The target is the Antitoxin Xre/MbcA/ParS-like toxin-binding domain-containing protein from Pseudomonadota.

Target sequence: MQFATVQPVLARSDLPVITDEEAAALARTTVNLFRGWELTDAEARTLLGDMAQRTWARWKTGDIGRIDRDLRARMAILMGIHKALRYLFADPARGYAWIRKPNAAFAGRSALDVMLRGEITDLIDLRAYLDAERGAW

Starting binder sequence: MKEMTKEDIVKEFEEIQKLFEKANKQYEKGIKNKKAVAEVTKKFYDYRIATKVYSDYYEEVVKNPDFILLKAGVDRLKREVNK

Here is the predicted structure of the unmutated complex.
């Protein structure tokens, strides 16, 4: 181009860094999402990479400390999972219920059972499954 | 937190905008109200994430000129009171 020097801010669309304010807001929103999914404390901690009980307790009160890359990545994937469910289920209640339903694609386990294996790749695999369901149309 | 309707998105934006205007007027008078600025900053970023996660309107929201101006204003005000 022709436009190479013109829009450095707008042309740079894929920067991976988020601010501390954004990270804390992501954490607070994750707490809300887990309440909507009716997760126990143990389940929530597992999905967040075996988060310490003390740290999870502080998060539930809105006391968000520093957030490392693994935790940011997990939260981003979990948000993506919920967004995919919103796309697939016109009624949000069906999406919230779906994560606990036995599913033949998971050998009779639920999506929650898949996520409770505790590895970030388990979250990625679930997200990829949901993306494929959206893209199959 | 709940799934957000379009009405919820507008209502929450207007509340945050009012909080910003109040804190900014204090700053223009020379008052650095760090607590008010921290609160509007928190509410603004919670709003941004919530519209992404709990609504279908995130793209429309972040492209709206009023949103862009509010973000710039909030970010600037936070910097100024914490100098």
């Amino acid at each position: 181009m022709q436009f190479a020097t013109v829009q450095p801010v707008l042309a740079r669309s894929d920067l991976p860094v988020i601010t501390d304010e954004e990270a804390a807001a992501l954490a607070r929103t994750t707490v809300n999402l887990f309440r909507g999914w009716e997760l126990t404390d143990a389940e929530a901690r597992t999905l967040l990479g075996d988060m310490a009980q003390r740290t999870w307790a502080r998060w539930k009160t809105g006391d968000i400390g520093r957030i490392d890359r693994d935790l940011r990545a997990r939260m981003a994937i979990l948000m993506g999972i919920h967004k995919a469910l919103r796309y697939l289920f016109a009624d949000p209640a069906r999406g919230y219920a779906w994560i606990r339903k036995p599913n033949a694609a998971f050998a009779g386990r639920s999506a929650l059972d898949v996520m409770l294996r505790g590895e970030i790749t388990d979250l990625i695999d679930l997200r990829a499954y949901l993306d494929a369901e959206r893209g199959a149309w | 937190m709940k799934e957000m309707t379009k009405e919820d998105i507008v209502k929450e934006f207007e509340e945050i905008q009012k909080l910003f205007e109040k804190a900014n007027k204090q700053y223009e008078k020379g008052i650095k109200n760090k607590k008010a600025v921290a609160e509007v900053t928190k509410k603004f970023y919670d709003y941004r994430i919530a519209t992404k996660v709990y609504s279908d309107y995130y793209e429309e929201v972040v492209k709206n000129p009023d949103f862009i101006l509010l973000k710039a204003g909030v970010d600037r005000l936070k910097r100024e009171v914490n100098k």

Nothing here is measured in a lab: every structure is computed, and every effect is judged from the predicted interface.

## Mutant 1

Problem: In a binder loop, Ser55 grazes target Arg86 and Asp56 forms a salt bridge with it. For Ser55→Asp + Asp56→Leu, which way does predicted binding move?

Solution: Sharply downward, so the starting design remains the parent sequence. No reliable pose emerges. An acid at 55 may be unable to replace the one at 56, though the two effects cannot be separated.

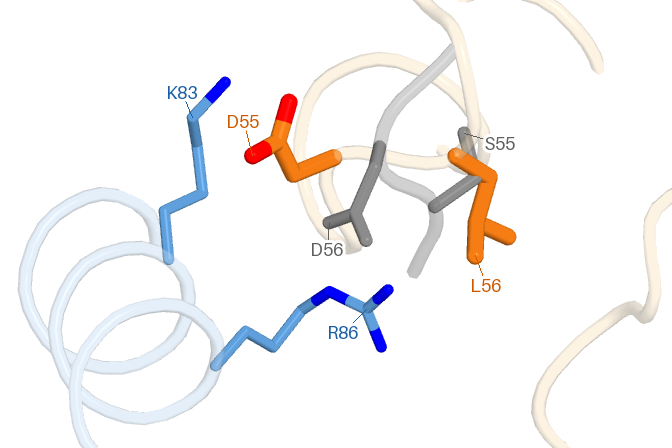
Ser55→Asp + Asp56→Leu overlaid on the parent pose near target Lys83 and Arg86, with old side chains gray, new ones orange and target residues blue. Only one of the repeated predictions is pictured each time, with dashes for its possible hydrogen bonds; the description keeps to bonds found in a majority of the models.

## Mutant 2

Problem: Binder Asp56 pairs with target Arg86. True or false: Asp56→Thr alone makes a weaker predicted binder.

Solution: True, much weaker, and the complex cannot be modelled with confidence. Threonine is polar but uncharged, which suggests that the salt bridge matters.

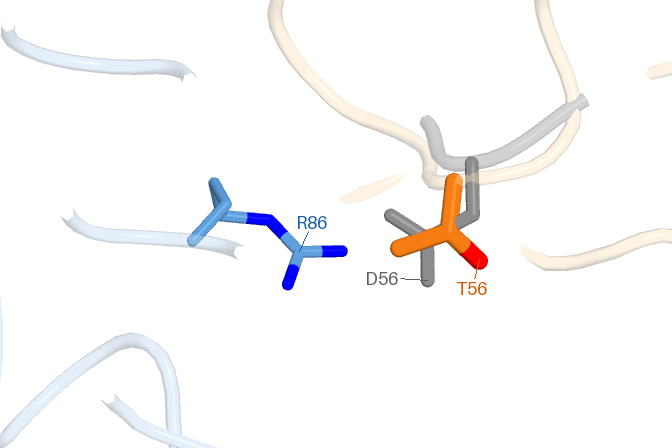
Asp56→Thr beside target Arg86.

## Mutant 3

Problem: Binder Glu3, in the N-terminal loop, hydrogen-bonds to target His82 and Tyr96, forms a salt bridge with Arg86 and rests against Pro92 and Tyr96. Does Glu3→Asp weaken predicted binding?

Solution: Yes, greatly. Asp3 keeps only the salt bridge, and the binder shifts, losing contacts with target Arg28, Thr29 and Leu33. One carbon shorter, aspartate probably cannot reach all of glutamate's partners.

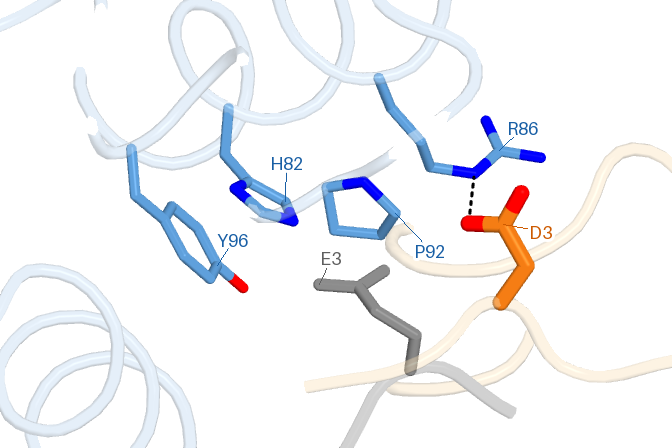
Glu3→Asp with target His82, Arg86, Pro92 and Tyr96.

## Mutant 4

Problem: Val53, on the binder's second helix, nestles against target Thr29 and Met79. If we make Val53→Leu, do we lose predicted affinity?

Solution: Yes, it falls. Leu53 keeps both partners and adds target His82, but the pose moves and binder Glu3 loses its hydrogen bonds. The larger side chain may crowd this spot.

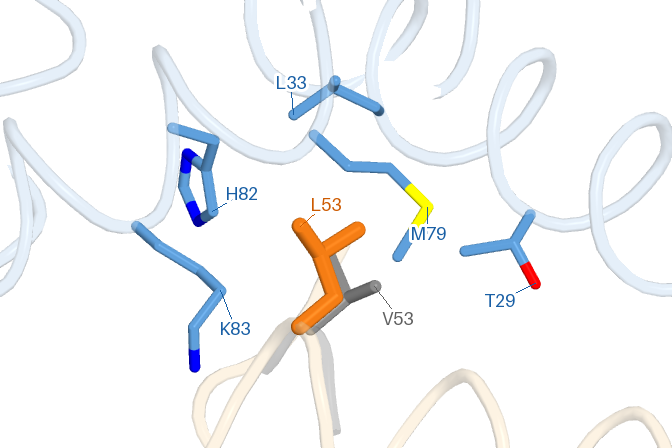
Val53→Leu among target Thr29, Met79 and His82.

## Mutant 5

Problem: Binder Tyr54, ending the second helix, lies against target His82, hydrogen-bonds to the Leu33 backbone and uses its own backbone to bond to Arg86. Give the direction of predicted binding for Tyr54→Met.

Solution: Downward. Met54 only brushes target Arg86, and in the shifted pose binder Met1 settles against target Thr29, Leu33 and His82. A flexible chain seems a poor substitute for the ring.

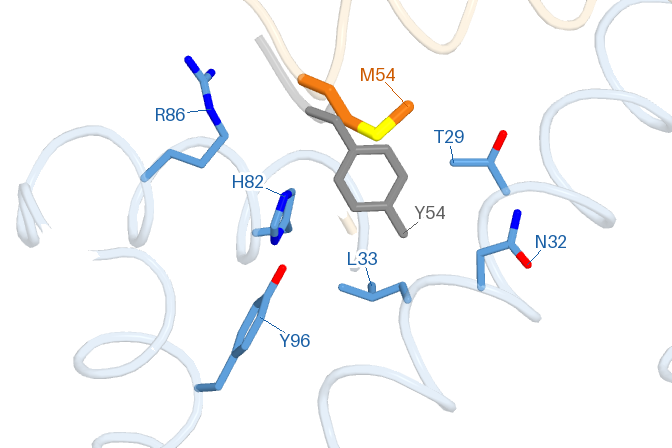
Tyr54→Met near target Leu33, His82 and Arg86.

## Mutant 6

Problem: On the binder's second helix, Lys42 lies against target Arg28 despite their like charges, while Asp46 touches that arginine and forms a salt bridge with it. True or false: Lys42→Tyr + Asp46→Gln weakens predicted binding.

Solution: True, by a wide margin. The pose shifts, with Tyr42 against target Arg28 and Gln46 hydrogen-bonded to target Thr29. Losing the salt bridge may outweigh any relief of repulsion, but either change could be responsible.

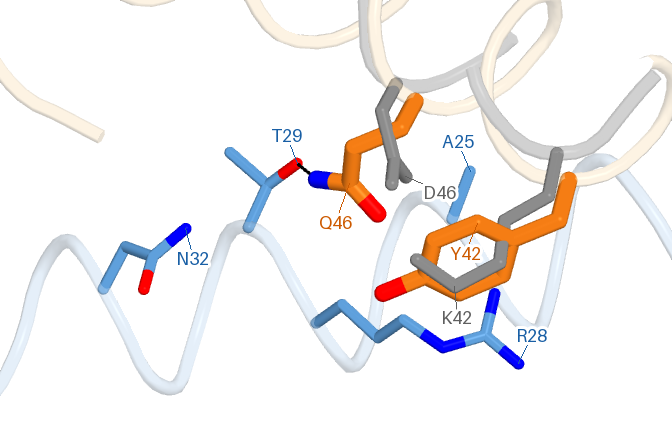
Lys42→Tyr + Asp46→Gln near target Arg28 and Thr29.

## Mutant 7

Problem: Binder Tyr54 contacts target Leu33, His82 and Arg86. Is Tyr54→His expected to weaken binding?

Solution: Yes, severely, leaving no trustworthy pose. Histidine is aromatic too, but is probably too small and polar for this site.

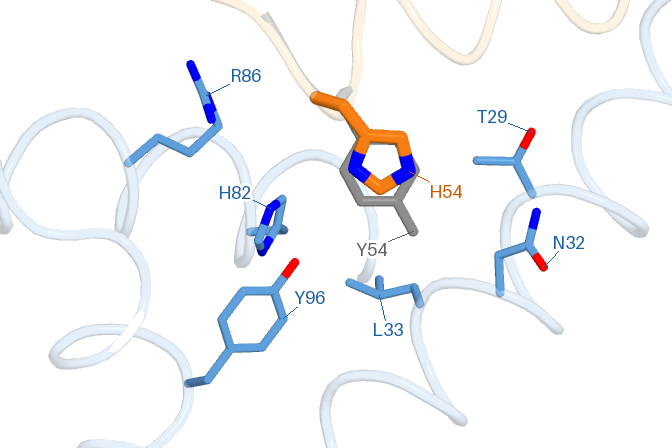
Tyr54→His overlaid on the parent pose near target Leu33, His82 and Arg86.

## Mutant 8

Problem: Binder Asp46 forms a salt bridge with target Arg28. Does Asp46→Met cost predicted affinity?

Solution: Yes, a great deal, and no dependable pose is found. Both mutants that remove this acid fare badly, suggesting that the arginine needs a negative partner.

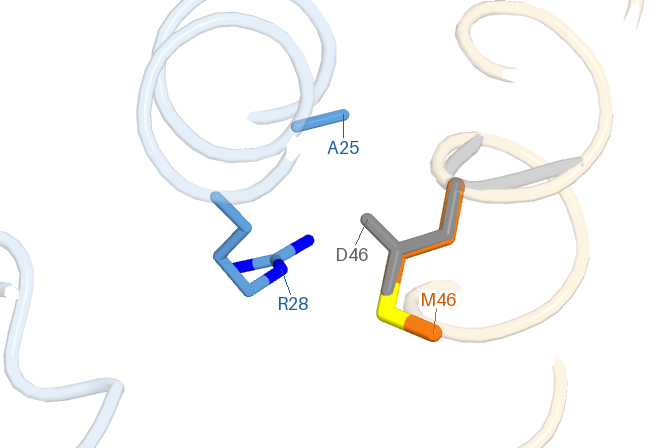
Asp46→Met overlaid on the parent pose beside target Ala25 and Arg28.

## Mutant 9

Problem: Arg48, on the binder's second helix, forms a salt bridge with target Glu22; Leu69, on its fourth, has no lasting target contact. Which way does Arg48→Lys + Leu69→Glu move predicted binding?

Solution: Upward, and this mutant becomes the parent sequence. The pose shifts, Lys48 preserves the salt bridge, and Glu69 makes no stable target contact. The contacts do not explain the gain, and neither change can be credited alone.

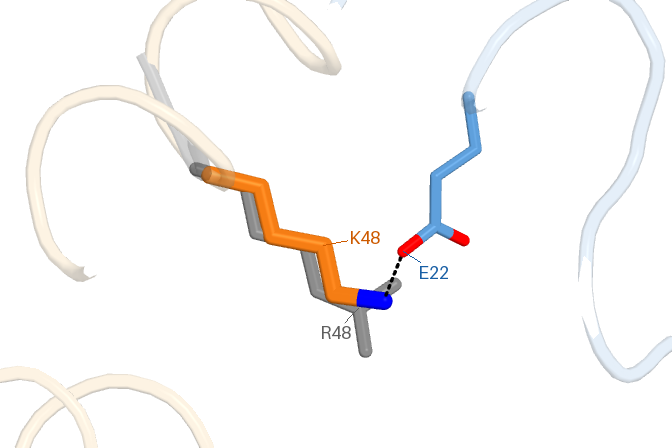
Arg48→Lys beside target Glu22.

## Mutant 10

Problem: Binder Asp56 still pairs with target Arg86. True or false: Asp56→Asn gives a weaker predicted binder than the parent sequence.

Solution: True. Asn56 holds the arginine by a hydrogen bond only, and binder Glu3 and Tyr54 lose hydrogen bonds of their own. With the shape nearly unchanged, the missing charge is the likely cause.

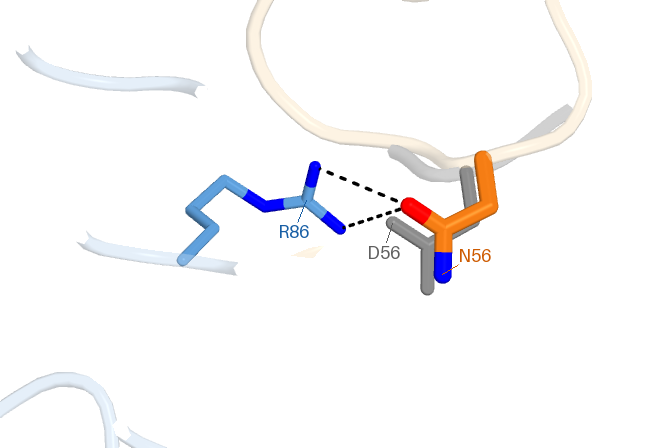
Asp56→Asn beside target Arg86.

## Mutant 11

Problem: Binder Tyr54 rests on target His82 and hydrogen-bonds to the Leu33 backbone and to Arg86. Does Tyr54→Phe weaken predicted binding?

Solution: No, it strengthens it, and the change joins the parent sequence. Phe54 gives up those hydrogen bonds but fits against target Thr29, Asn32, Leu33 and His82, while the backbones of binder Lys52 and Ser55 bond to target Lys83. Given the methionine and histidine results, the site seems to prefer a large nonpolar ring, which may seat better without a hydroxyl.

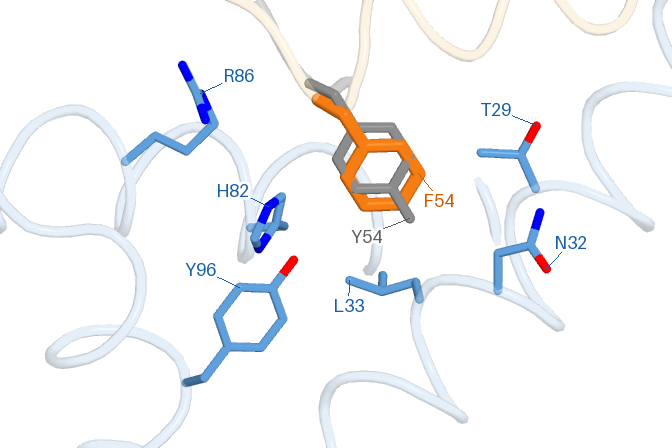
Tyr54→Phe among target Thr29, Asn32, Leu33 and His82.

## Mutant 12

Problem: Lys52, on the binder's second helix, bonds through its backbone to target Lys83; Lys63, on its third, has no regular target contact. With Lys52→Tyr + Lys63→His, do we lose predicted affinity?

Solution: No, it stays about level, and the parent sequence is retained. Tyr52 keeps the backbone bond, leans on target Leu15 and Lys83 and hydrogen-bonds to the target's Ser13 backbone; His63 finds no steady partner. The pose shifts, however, and binder Glu3 and Phe54 lose contacts with target His82, perhaps cancelling the gains.

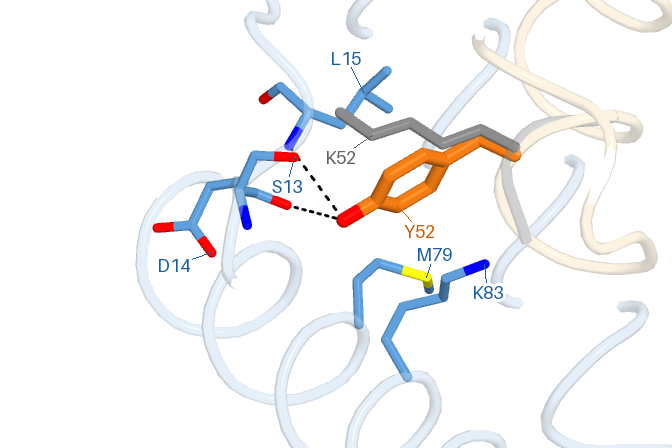
Lys52→Tyr near target Ser13, Leu15 and Lys83, with the parent binder overlaid on the new pose.

## Mutant 13

Problem: Binder Asp56 offsets the charge of target Arg86. For Asp56→Arg, indicate the direction of predicted binding.

Solution: Steeply downward. Arg56 hydrogen-bonds to the backbone of target Arg86 but brings two positive charges together. Repulsion probably drives the accompanying shift, in which binder Glu3 loses its hydrogen bonds.

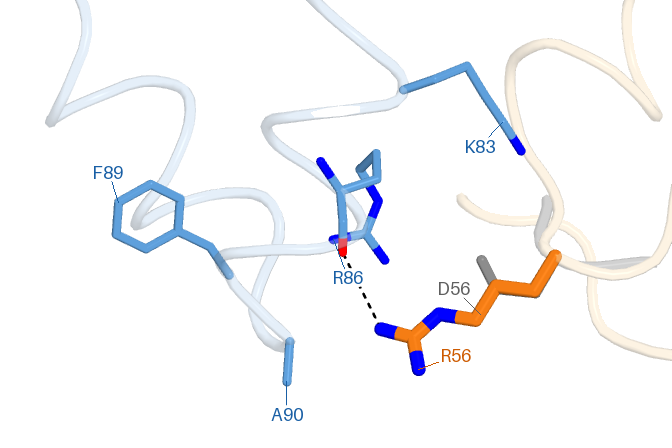
Asp56→Arg near target Lys83, Arg86, Phe89 and Ala90.

## Mutant 14

Problem: Binder Phe54 sits among target Thr29, Asn32, Leu33 and His82. True or false: Phe54→Met makes a weaker predicted binder.

Solution: True, far weaker, with no credible pose. Methionine again falls short, suggesting that this site needs a flat, rigid shape as well as hydrophobicity.

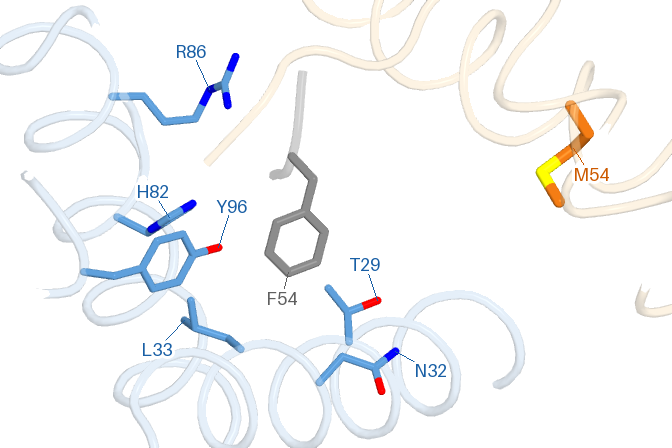
Phe54→Met overlaid on the parent pose among target Thr29, Asn32, Leu33 and His82.

## Mutant 15

Problem: Lys78, on the binder's fourth helix, lies against target Glu21 and forms a salt bridge with it. Is Lys78→Asn expected to weaken binding?

Solution: No, binding is predicted to strengthen, and the change enters the parent sequence. Asn78 hydrogen-bonds to target Glu21, and binder Ile49 gains contact with target Glu22. The shorter side chain may let the second helix settle closer.

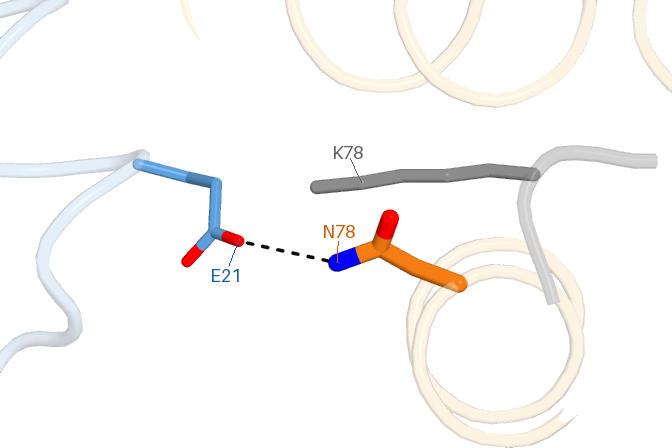
Lys78→Asn beside target Glu21.

## Mutant 16

Problem: Neither Tyr47, on the binder's second helix, nor Gly73, on its fourth, consistently touches the target. If we make Tyr47→Phe + Gly73→Asp, do we lose predicted affinity?

Solution: Yes, it falls, so neither change is kept. Neither new residue makes a steady target contact, yet binder Met1 and Glu3 no longer rest against target Tyr96. An indirect effect through the binder's fold is possible, but the cause is unclear.

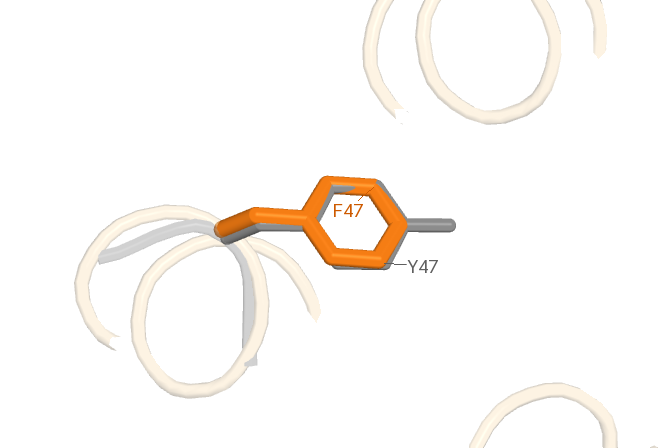
Tyr47→Phe, with no target residue close enough to draw.

## What the predictions favor

The best design is mutant 15, which carries Arg48→Lys + Tyr54→Phe + Leu69→Glu + Lys78→Asn and is predicted to bind far better than the start.

Final binder sequence: MKEMTKEDIVKEFEEIQKLFEKANKQYEKGIKNKKAVAEVTKKFYDYKIATKVFSDYYEEVVKNPDFIELKAGVDRLNREVNK

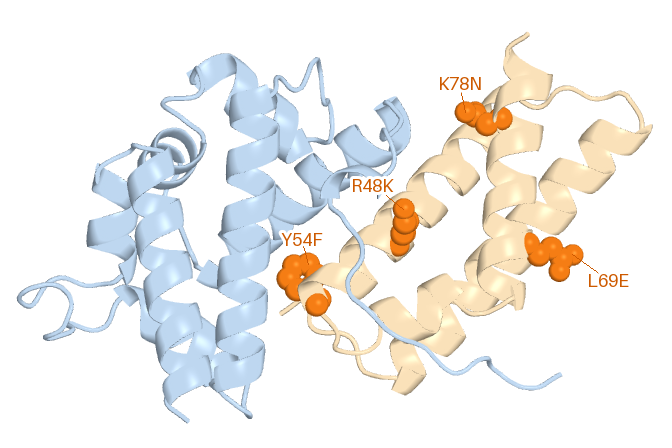
The final complex, with the target pale blue, the binder pale orange and side chains that differ from the start as orange spheres.

The predictions favor acids facing the target's arginines: binder Asp46 at Arg28, and binder Asp56 and Glu3 at Arg86, with glutamate's length also reaching target His82 and Tyr96. Between them, the binder's second helix does best with compact Val53 against target Thr29 and Met79, and the nonpolar ring of Phe54 against target Thr29, Asn32, Leu33 and His82. Binder Tyr45 and Ile49 add packing, though neither is varied here.

On the target's acidic side, binder Lys48 pairs with Glu22, and neutral binder Asn78 suits Glu21 better than lysine does. The predictions argue against removing the charge at binder position 46 or 56, reversing it at 56, shortening Glu3, enlarging Val53 to leucine, or placing methionine or histidine at 54.